# Side-chain requirements of a nanobody against a chagasin domain protein

A binder for this site has to cover small, mostly nonpolar side chains on exposed strands while accommodating several acidic groups beside them. Burying the first kind of surface is generally favorable, whereas stripping water from a carboxylate is costly unless a polar partner takes its place. The site belongs to a proteinase inhibitor I42 chagasin domain-containing protein from Desulfovibrionaceae, and the binder is a 121-residue nanobody (VHH).

Target sequence: MDDGYATALSVEKDDVFALDVLRPTAKGYRITGAAFDPEMLRMERYLEYDDDGEPRARYLFTALAEGATDVLIRMSPEAGGEVDVYRQVTVTIGKGRGFFG

Starting binder sequence: QVQLVESGGGVVQPGRSLRLSCAASGFTSSIFVMGWYRQAPGKQRELVARIEVGSGYTNYADSVKGRFTISRDNSKNTMYLQMNSLKPEDTAVYYCAALEFGDPDDPDKHWGQGTQVTVSS

Co-folded model of the target and the binder:
Amino acid sequence: MDDGYATALSVEKDDVFALDVLRPTAKGYRITGAAFDPEMLRMERYLEYDDDGEPRARYLFTALAEGATDVLIRMSPEAGGEVDVYRQVTVTIGKGRGFFG
Amino acid sequence: QVQLVESGGGVVQPGRSLRLSCAASGFTSSIFVMGWYRQAPGKQRELVARIEVGSGYTNYADSVKGRFTISRDNSKNTMYLQMNSLKPEDTAVYYCAALEFGDPDDPDKHWGQGTQVTVSS
């Protein structure tokens, strides 16, 4: 909603959730991917979009297992250079809904 | 370039303990998750325990919670699995695995060659 980013969020097992960030294009960087543990999360989709002139990106994940895990969104200079961490988000995953269903 | 070597497997009686070790070598600075998997004959490989290298958060399979503990020695690039109250159903080849951060072309885990654990009377 705003141009900040979450450093942490809580979800439940089997939730689909989004990480939504401003793209760092104004500083001459591009997003180059996300590092995450596939035992804990499944990436469903990555998309880029403009929101009223703001360049944004969205990662959709499904939470697979109870626990906590980090997602590291990476960037590199558009002119070339080393890859850096753009955003780091800690995702805490609860037991889920319908455990006895 | 990451190389993983397991040790500590063996044959033990039910109710006893074993400690597995996994030594990581090569270019280990990008490892951000390490874990133990096991595979019994005729079954799929399954996650036993995992640990986040930076934060230390851990996760366990339900079948081993309260009996197994994963840990890591930051100074030696070595991960351990303490296995207490061992049961015959814990019999399997145990594999060390590591997940690298920073290789956008290869999302696959690195695997050791495995160490046999046999629990029988």

All structures and outcomes described here are computed predictions, and none has been checked by experiment. Numbering is sequential along each chain and follows no antibody scheme. Target residues are always identified as such, and all others belong to the binder. Each mutant is compared with the parent sequence, meaning the best design up to that point.

## 1. L99->A

With L99->A in CDR3, binding is expected to decrease relative to the parent sequence. L99 rests against target D37, in a loop at the site. Alanine removes most of that side chain, and the mutant cannot be placed reliably on the target. A plausible inference is that a methyl group is too short to maintain the contact. Leucine stays.

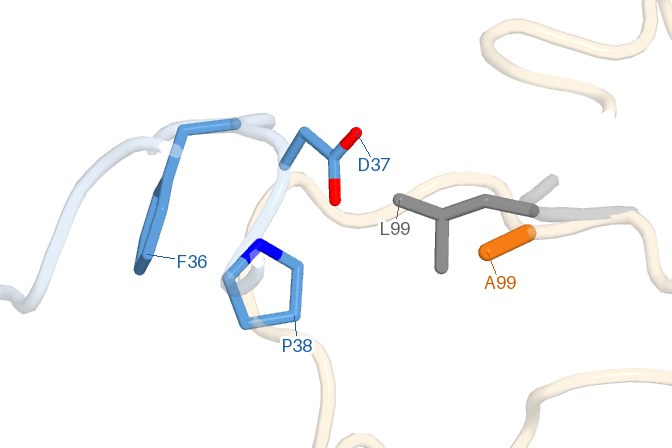
L99->A overlaid on the parent pose near target F36, D37 and P38, with the old side chain gray, the new one orange and target residues blue. The close-ups each come from a single predicted structure, whose polar contacts are dashed; a bond that most other predictions lack is treated as absent in the text.

## 2. L99->H

With L99->H, the modelled complex seems more loosely bound. Histidine is closer to leucine in size, but offers target D37 a flat, polar ring in place of a branched hydrocarbon. No dependable binding geometry emerges. Together with the alanine result, this suggests that bulk alone does not substitute for leucine, which is retained.

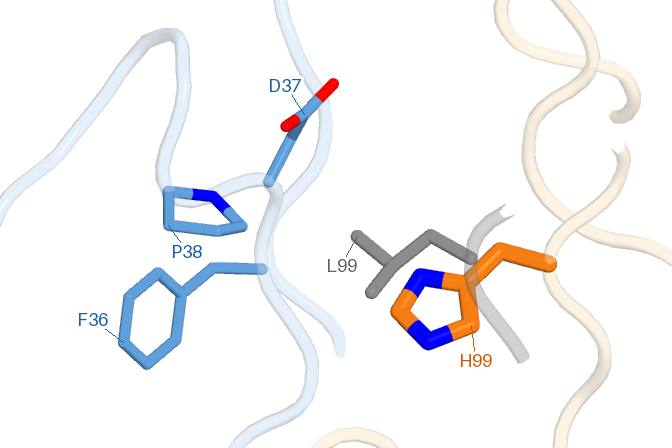
L99->H beside target F36, D37 and P38.

## 3. E52->T

In this binder, E52->T in CDR2 is predicted to reduce binding. E52 lies against target T69 and hydrogen bonds to it, although it also sits near the like charge of target D70. Threonine removes that potential repulsion, yet the mutant's position on the target becomes uncertain. The reach of glutamate may be worth more than its charge costs, and E52 stays.

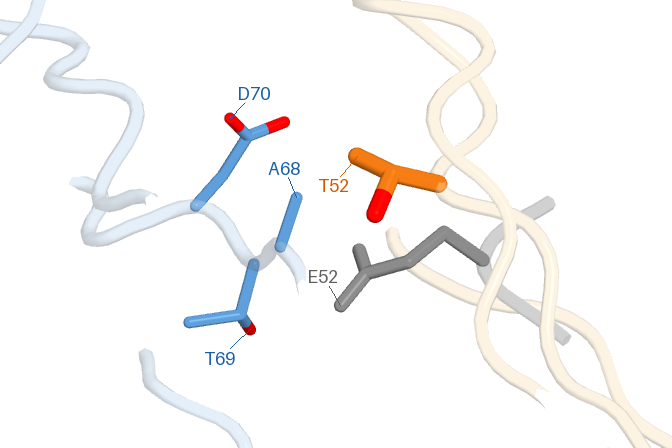
E52->T with target A68, T69 and D70.

## 4. P107->I

The binder is changed by P107->I in CDR3, and the predicted result is enhanced binding. Proline makes no persistent contact with the target, whereas isoleucine settles against target A35 and F36. A branched hydrocarbon suits this nonpolar patch, so added burial is a likely explanation, though releasing proline's backbone constraint may also help. This mutant becomes the parent sequence.

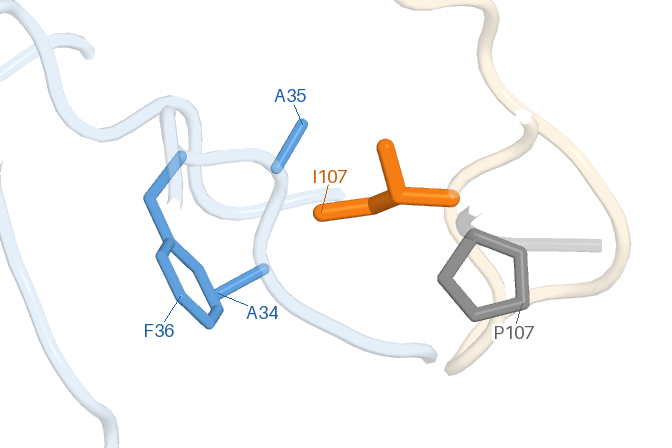
P107->I near target A34, A35 and F36.

## 5. V33->H

V33->H in CDR1 reads as a large loss for predicted binding. V33 only grazes target D37, but with histidine the complex has no well-defined arrangement. The larger, polar ring probably lacks room, which would mean that a light contact need not signal free space. Valine is kept.

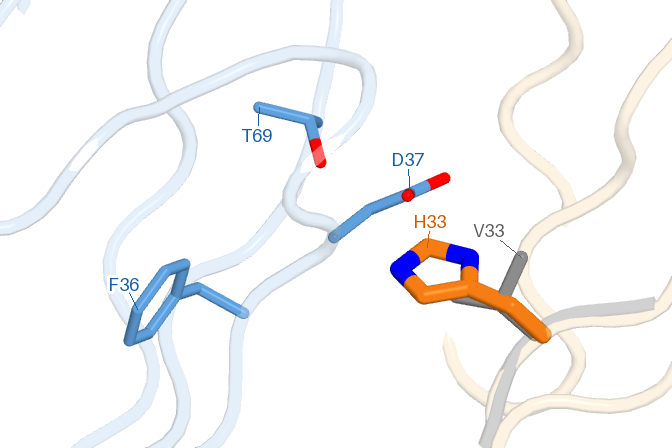
V33->H overlaid on the parent pose, with target F36, D37 and T69.

## 6. E52->S

Once E52->S is introduced, binding is expected to fall sharply relative to the parent sequence. In this parent, E52 touches target T69 and D70, hydrogen bonding to the former and to the backbone of the latter despite the nearby negative charge. The serine mutant has no reliable placement. Its hydroxyl can form hydrogen bonds, but presumably cannot span the same distance from CDR2. Glutamate remains.

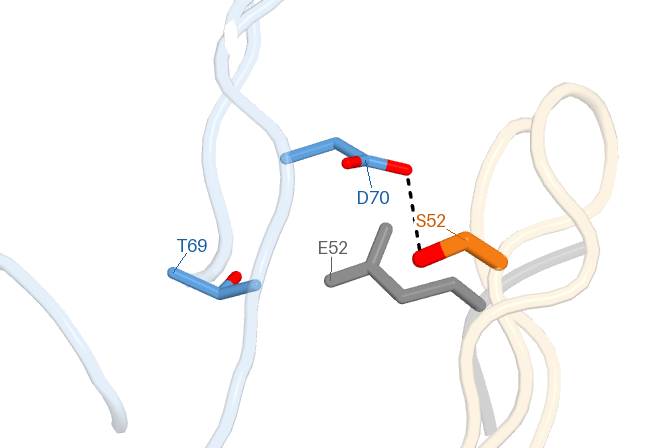
E52->S beside target T69 and D70.

## 7. Y57->H

With Y57->H in CDR2, the modelled complex seems about as tightly bound as before. Tyrosine and histidine both lie against target A68 and T90. These small strand residues appear to accept either flat ring, with no particular need for the phenol. The replacement offers no clear advantage and is not carried forward.

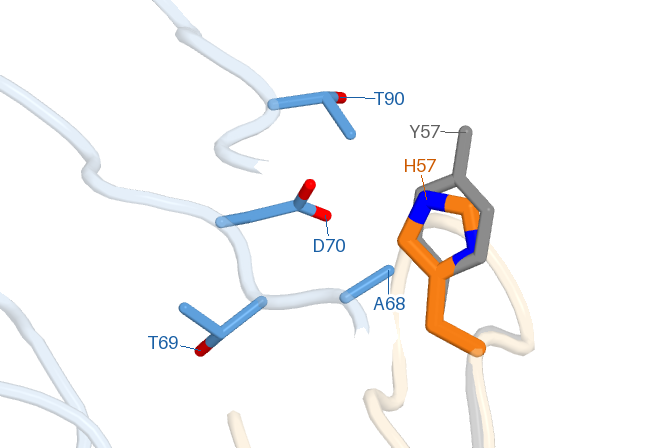
Y57->H with target A68, T69, D70 and T90.

## 8. R50->Y

In this binder, R50->Y in CDR2 is predicted to reduce binding greatly. R50 forms a salt bridge with target D37, presses against target D37 and M40, and hydrogen bonds to target T69 and the backbone of target A68. Tyrosine yields no trustworthy bound structure. A rigid, neutral ring cannot compensate the carboxylate as arginine does, which likely contributes to the loss. R50 is retained.

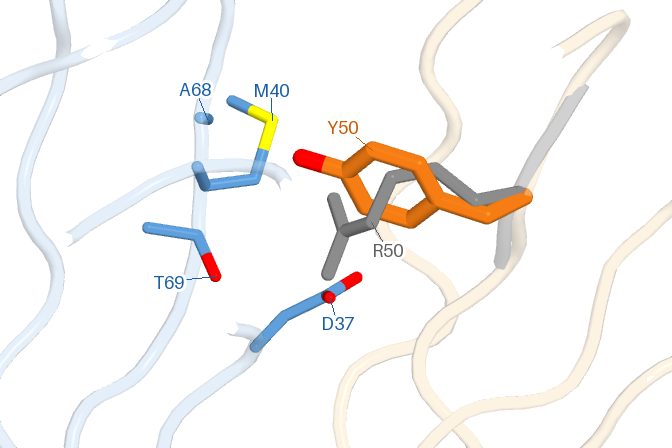
R50->Y overlaid on the parent pose among target D37, M40, A68 and T69.

## 9. S55->Y

The binder is changed by S55->Y in CDR2, and severe impairment of computed binding follows. The serine hydrogen bonds to target D70, while the mutant cannot be positioned with confidence. Tyrosine also has a hydroxyl, but carries it at the far end of a bulky ring, probably too far out for the same interaction. Serine stays.

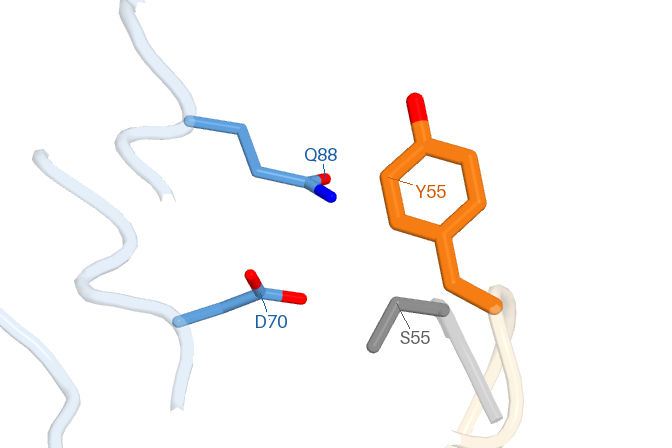
S55->Y overlaid on the parent pose near target D70 and Q88.

## 10. E52->T

E52->T, now in the parent sequence containing I107, amounts to a large predicted loss for binding. Threonine again leaves the binding geometry unresolved. The drop is steeper than in mutant 3, possibly because E52 here engages target D70 and its backbone as well as target T69. Both short hydroxyl side chains thus fall behind glutamate, which is kept.

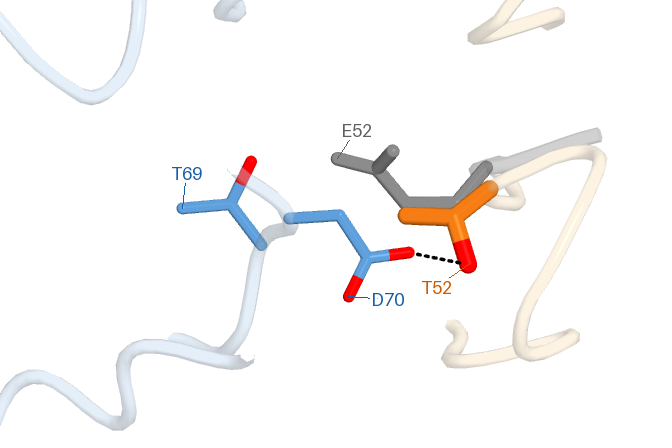
E52->T next to target T69 and D70.

## 11. Y57->F

Once Y57->F is made, binding is expected to increase relative to the parent sequence. Phenylalanine keeps the contacts with target A68 and T90 and adds target T69. Elsewhere, F32 loses contact with target L72, and R50 loses its hydrogen bonds to target T69 and the backbone of target A68. A ring less polar than tyrosine or histidine may fit the methyl-bearing strand surface well enough to outweigh those losses. F57 is carried forward alongside I107.

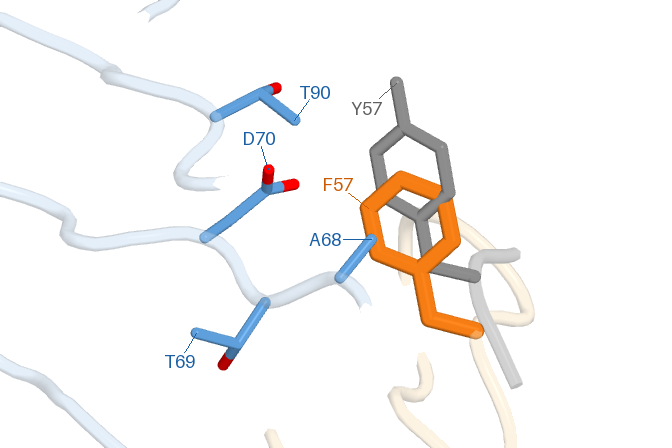
Y57->F with target A68, T69, D70 and T90.

## 12. N59->H

With N59->H in CDR2, the modelled complex seems far more loosely bound. N59 sits against target M40 and hydrogen bonds to the backbone of target E66. No convincing complex is obtained with histidine. Although its ring can donate a hydrogen bond, it may be unable to match the geometry of the compact amide between these target loops. Asparagine remains.

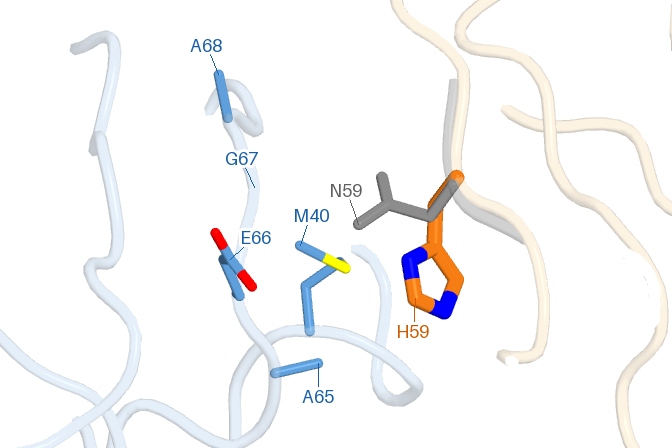
N59->H overlaid on the parent pose near target M40, E66, G67 and A68.

## 13. L99->F

In this binder, L99->F is predicted to weaken binding markedly. The leucine resting on target D37 gives way to a larger aromatic group, and the mutant has no reliable orientation on the target. Smaller, more polar and bulkier replacements have each ranked lower, suggesting that shape matters here as well as hydrophobicity. L99 is kept.

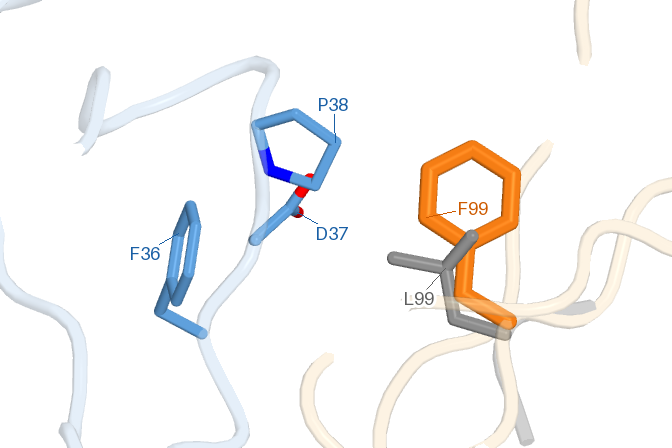
L99->F overlaid on the parent pose beside target F36, D37 and P38.

## 14. F101->A

The binder is changed by F101->A in CDR3, and computed binding is enhanced. F101 touches target A35 and R74, whereas alanine touches only target R74. The contacts do not explain the gain, although a smaller residue might let CDR3 settle more easily. A101 joins F57 and I107 in the parent sequence.

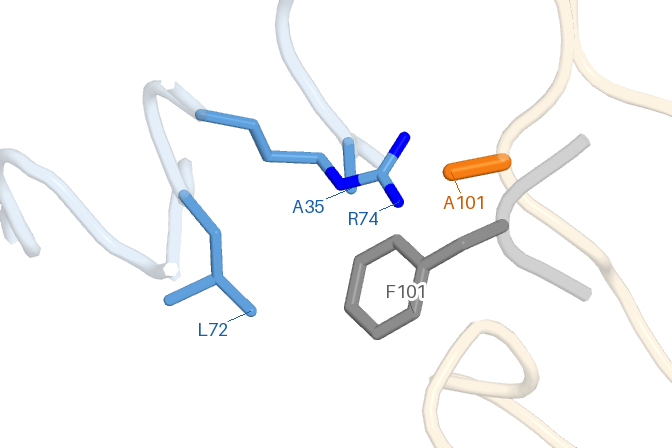
F101->A near target A35, L72 and R74.

## 15. F32->Y

F32->Y in CDR1 registers as a major loss for predicted binding. F32 covers target A35 and F36, and adding a hydroxyl leaves the bound arrangement in doubt. That group may crowd the interface or become buried without a hydrogen-bonding partner on this nonpolar patch. Phenylalanine is retained.

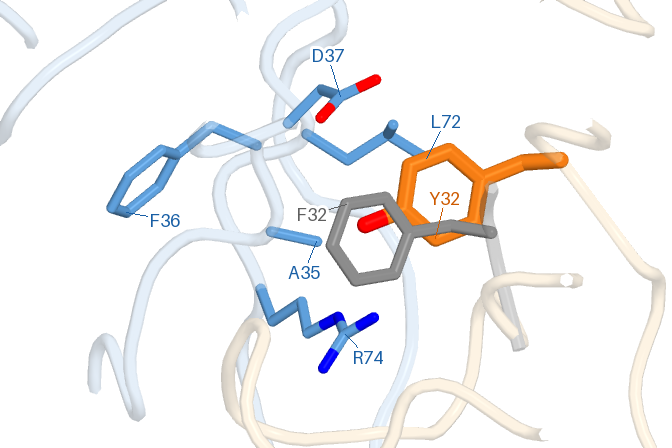
F32->Y with target A35, F36, D37, L72 and R74.

## 16. F57->R

With F57->R in place, binding is expected to decrease relative to the parent sequence. Phenylalanine spans target A68, T69 and T90, but arginine retains only target A68. Despite the site's acidity, this CDR2 position seems better served by a flat, nonpolar ring than by a flexible cation. F57 stays.

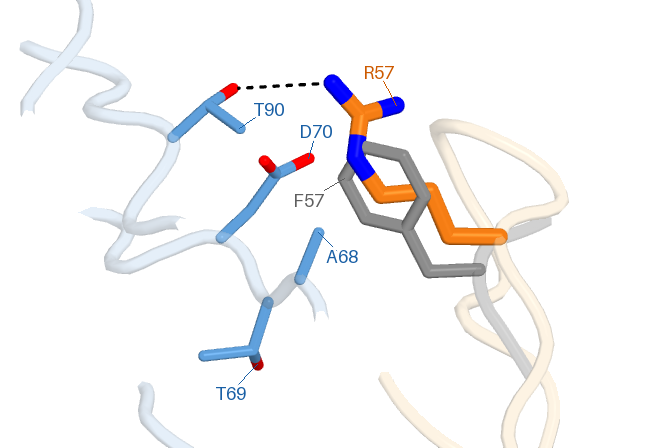
F57->R beside target A68, T69, D70 and T90.

## The resulting design and the site's preferences

The highest-ranked design combines Y57->F, F101->A and P107->I. Its predicted binding is far better than that of the starting sequence, and its interface is modelled with moderate confidence.

Final binder sequence: QVQLVESGGGVVQPGRSLRLSCAASGFTSSIFVMGWYRQAPGKQRELVARIEVGSGFTNYADSVKGRFTISRDNSKNTMYLQMNSLKPEDTAVYYCAALEAGDPDDIDKHWGQGTQVTVSS

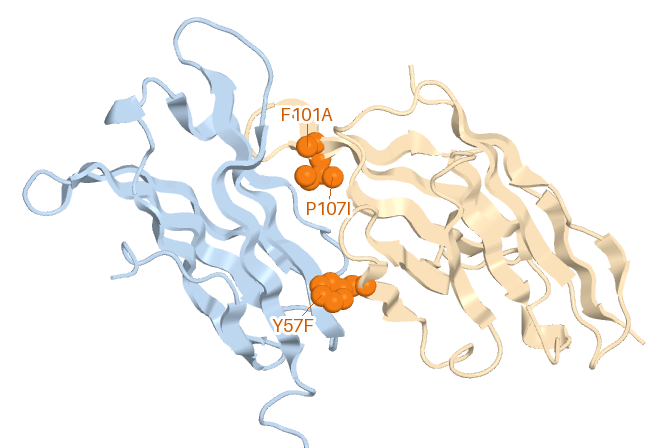
The whole final complex, with the target pale blue, the binder pale orange and the side chains that differ from the start as orange spheres.

At the target's acidic loop, the predictions favor arginine at binder position 50 to pair with target D37, with the aliphatic V33 and L99 fitted against the same residue. Framework residues Y37 and L47 contact target E39, the tyrosine through a hydrogen bond, although neither is varied here. The favored polar residues appear to depend on reach: a compact amide at 59 for the backbone of target E66, a long glutamate at 52 for target T69 and the backbone of target D70, and serine over tyrosine at 55.

On the less polar surfaces, the predictions favor phenylalanine at 32, against target A35 and F36, and at 57, across target A68, T69 and T90. In CDR3 they prefer alanine to phenylalanine at 101 and isoleucine to proline at 107. I107 is not among the final design's contacts, so its benefit may not rest on direct packing alone.

The changes the predictions advise against are shortening E52 to escape a like charge, trading the charge of R50 for an aromatic ring, putting rings at 33, 55, 59 or 99, trimming L99 to alanine, adding a hydroxyl to F32 or F57, and placing arginine at 57.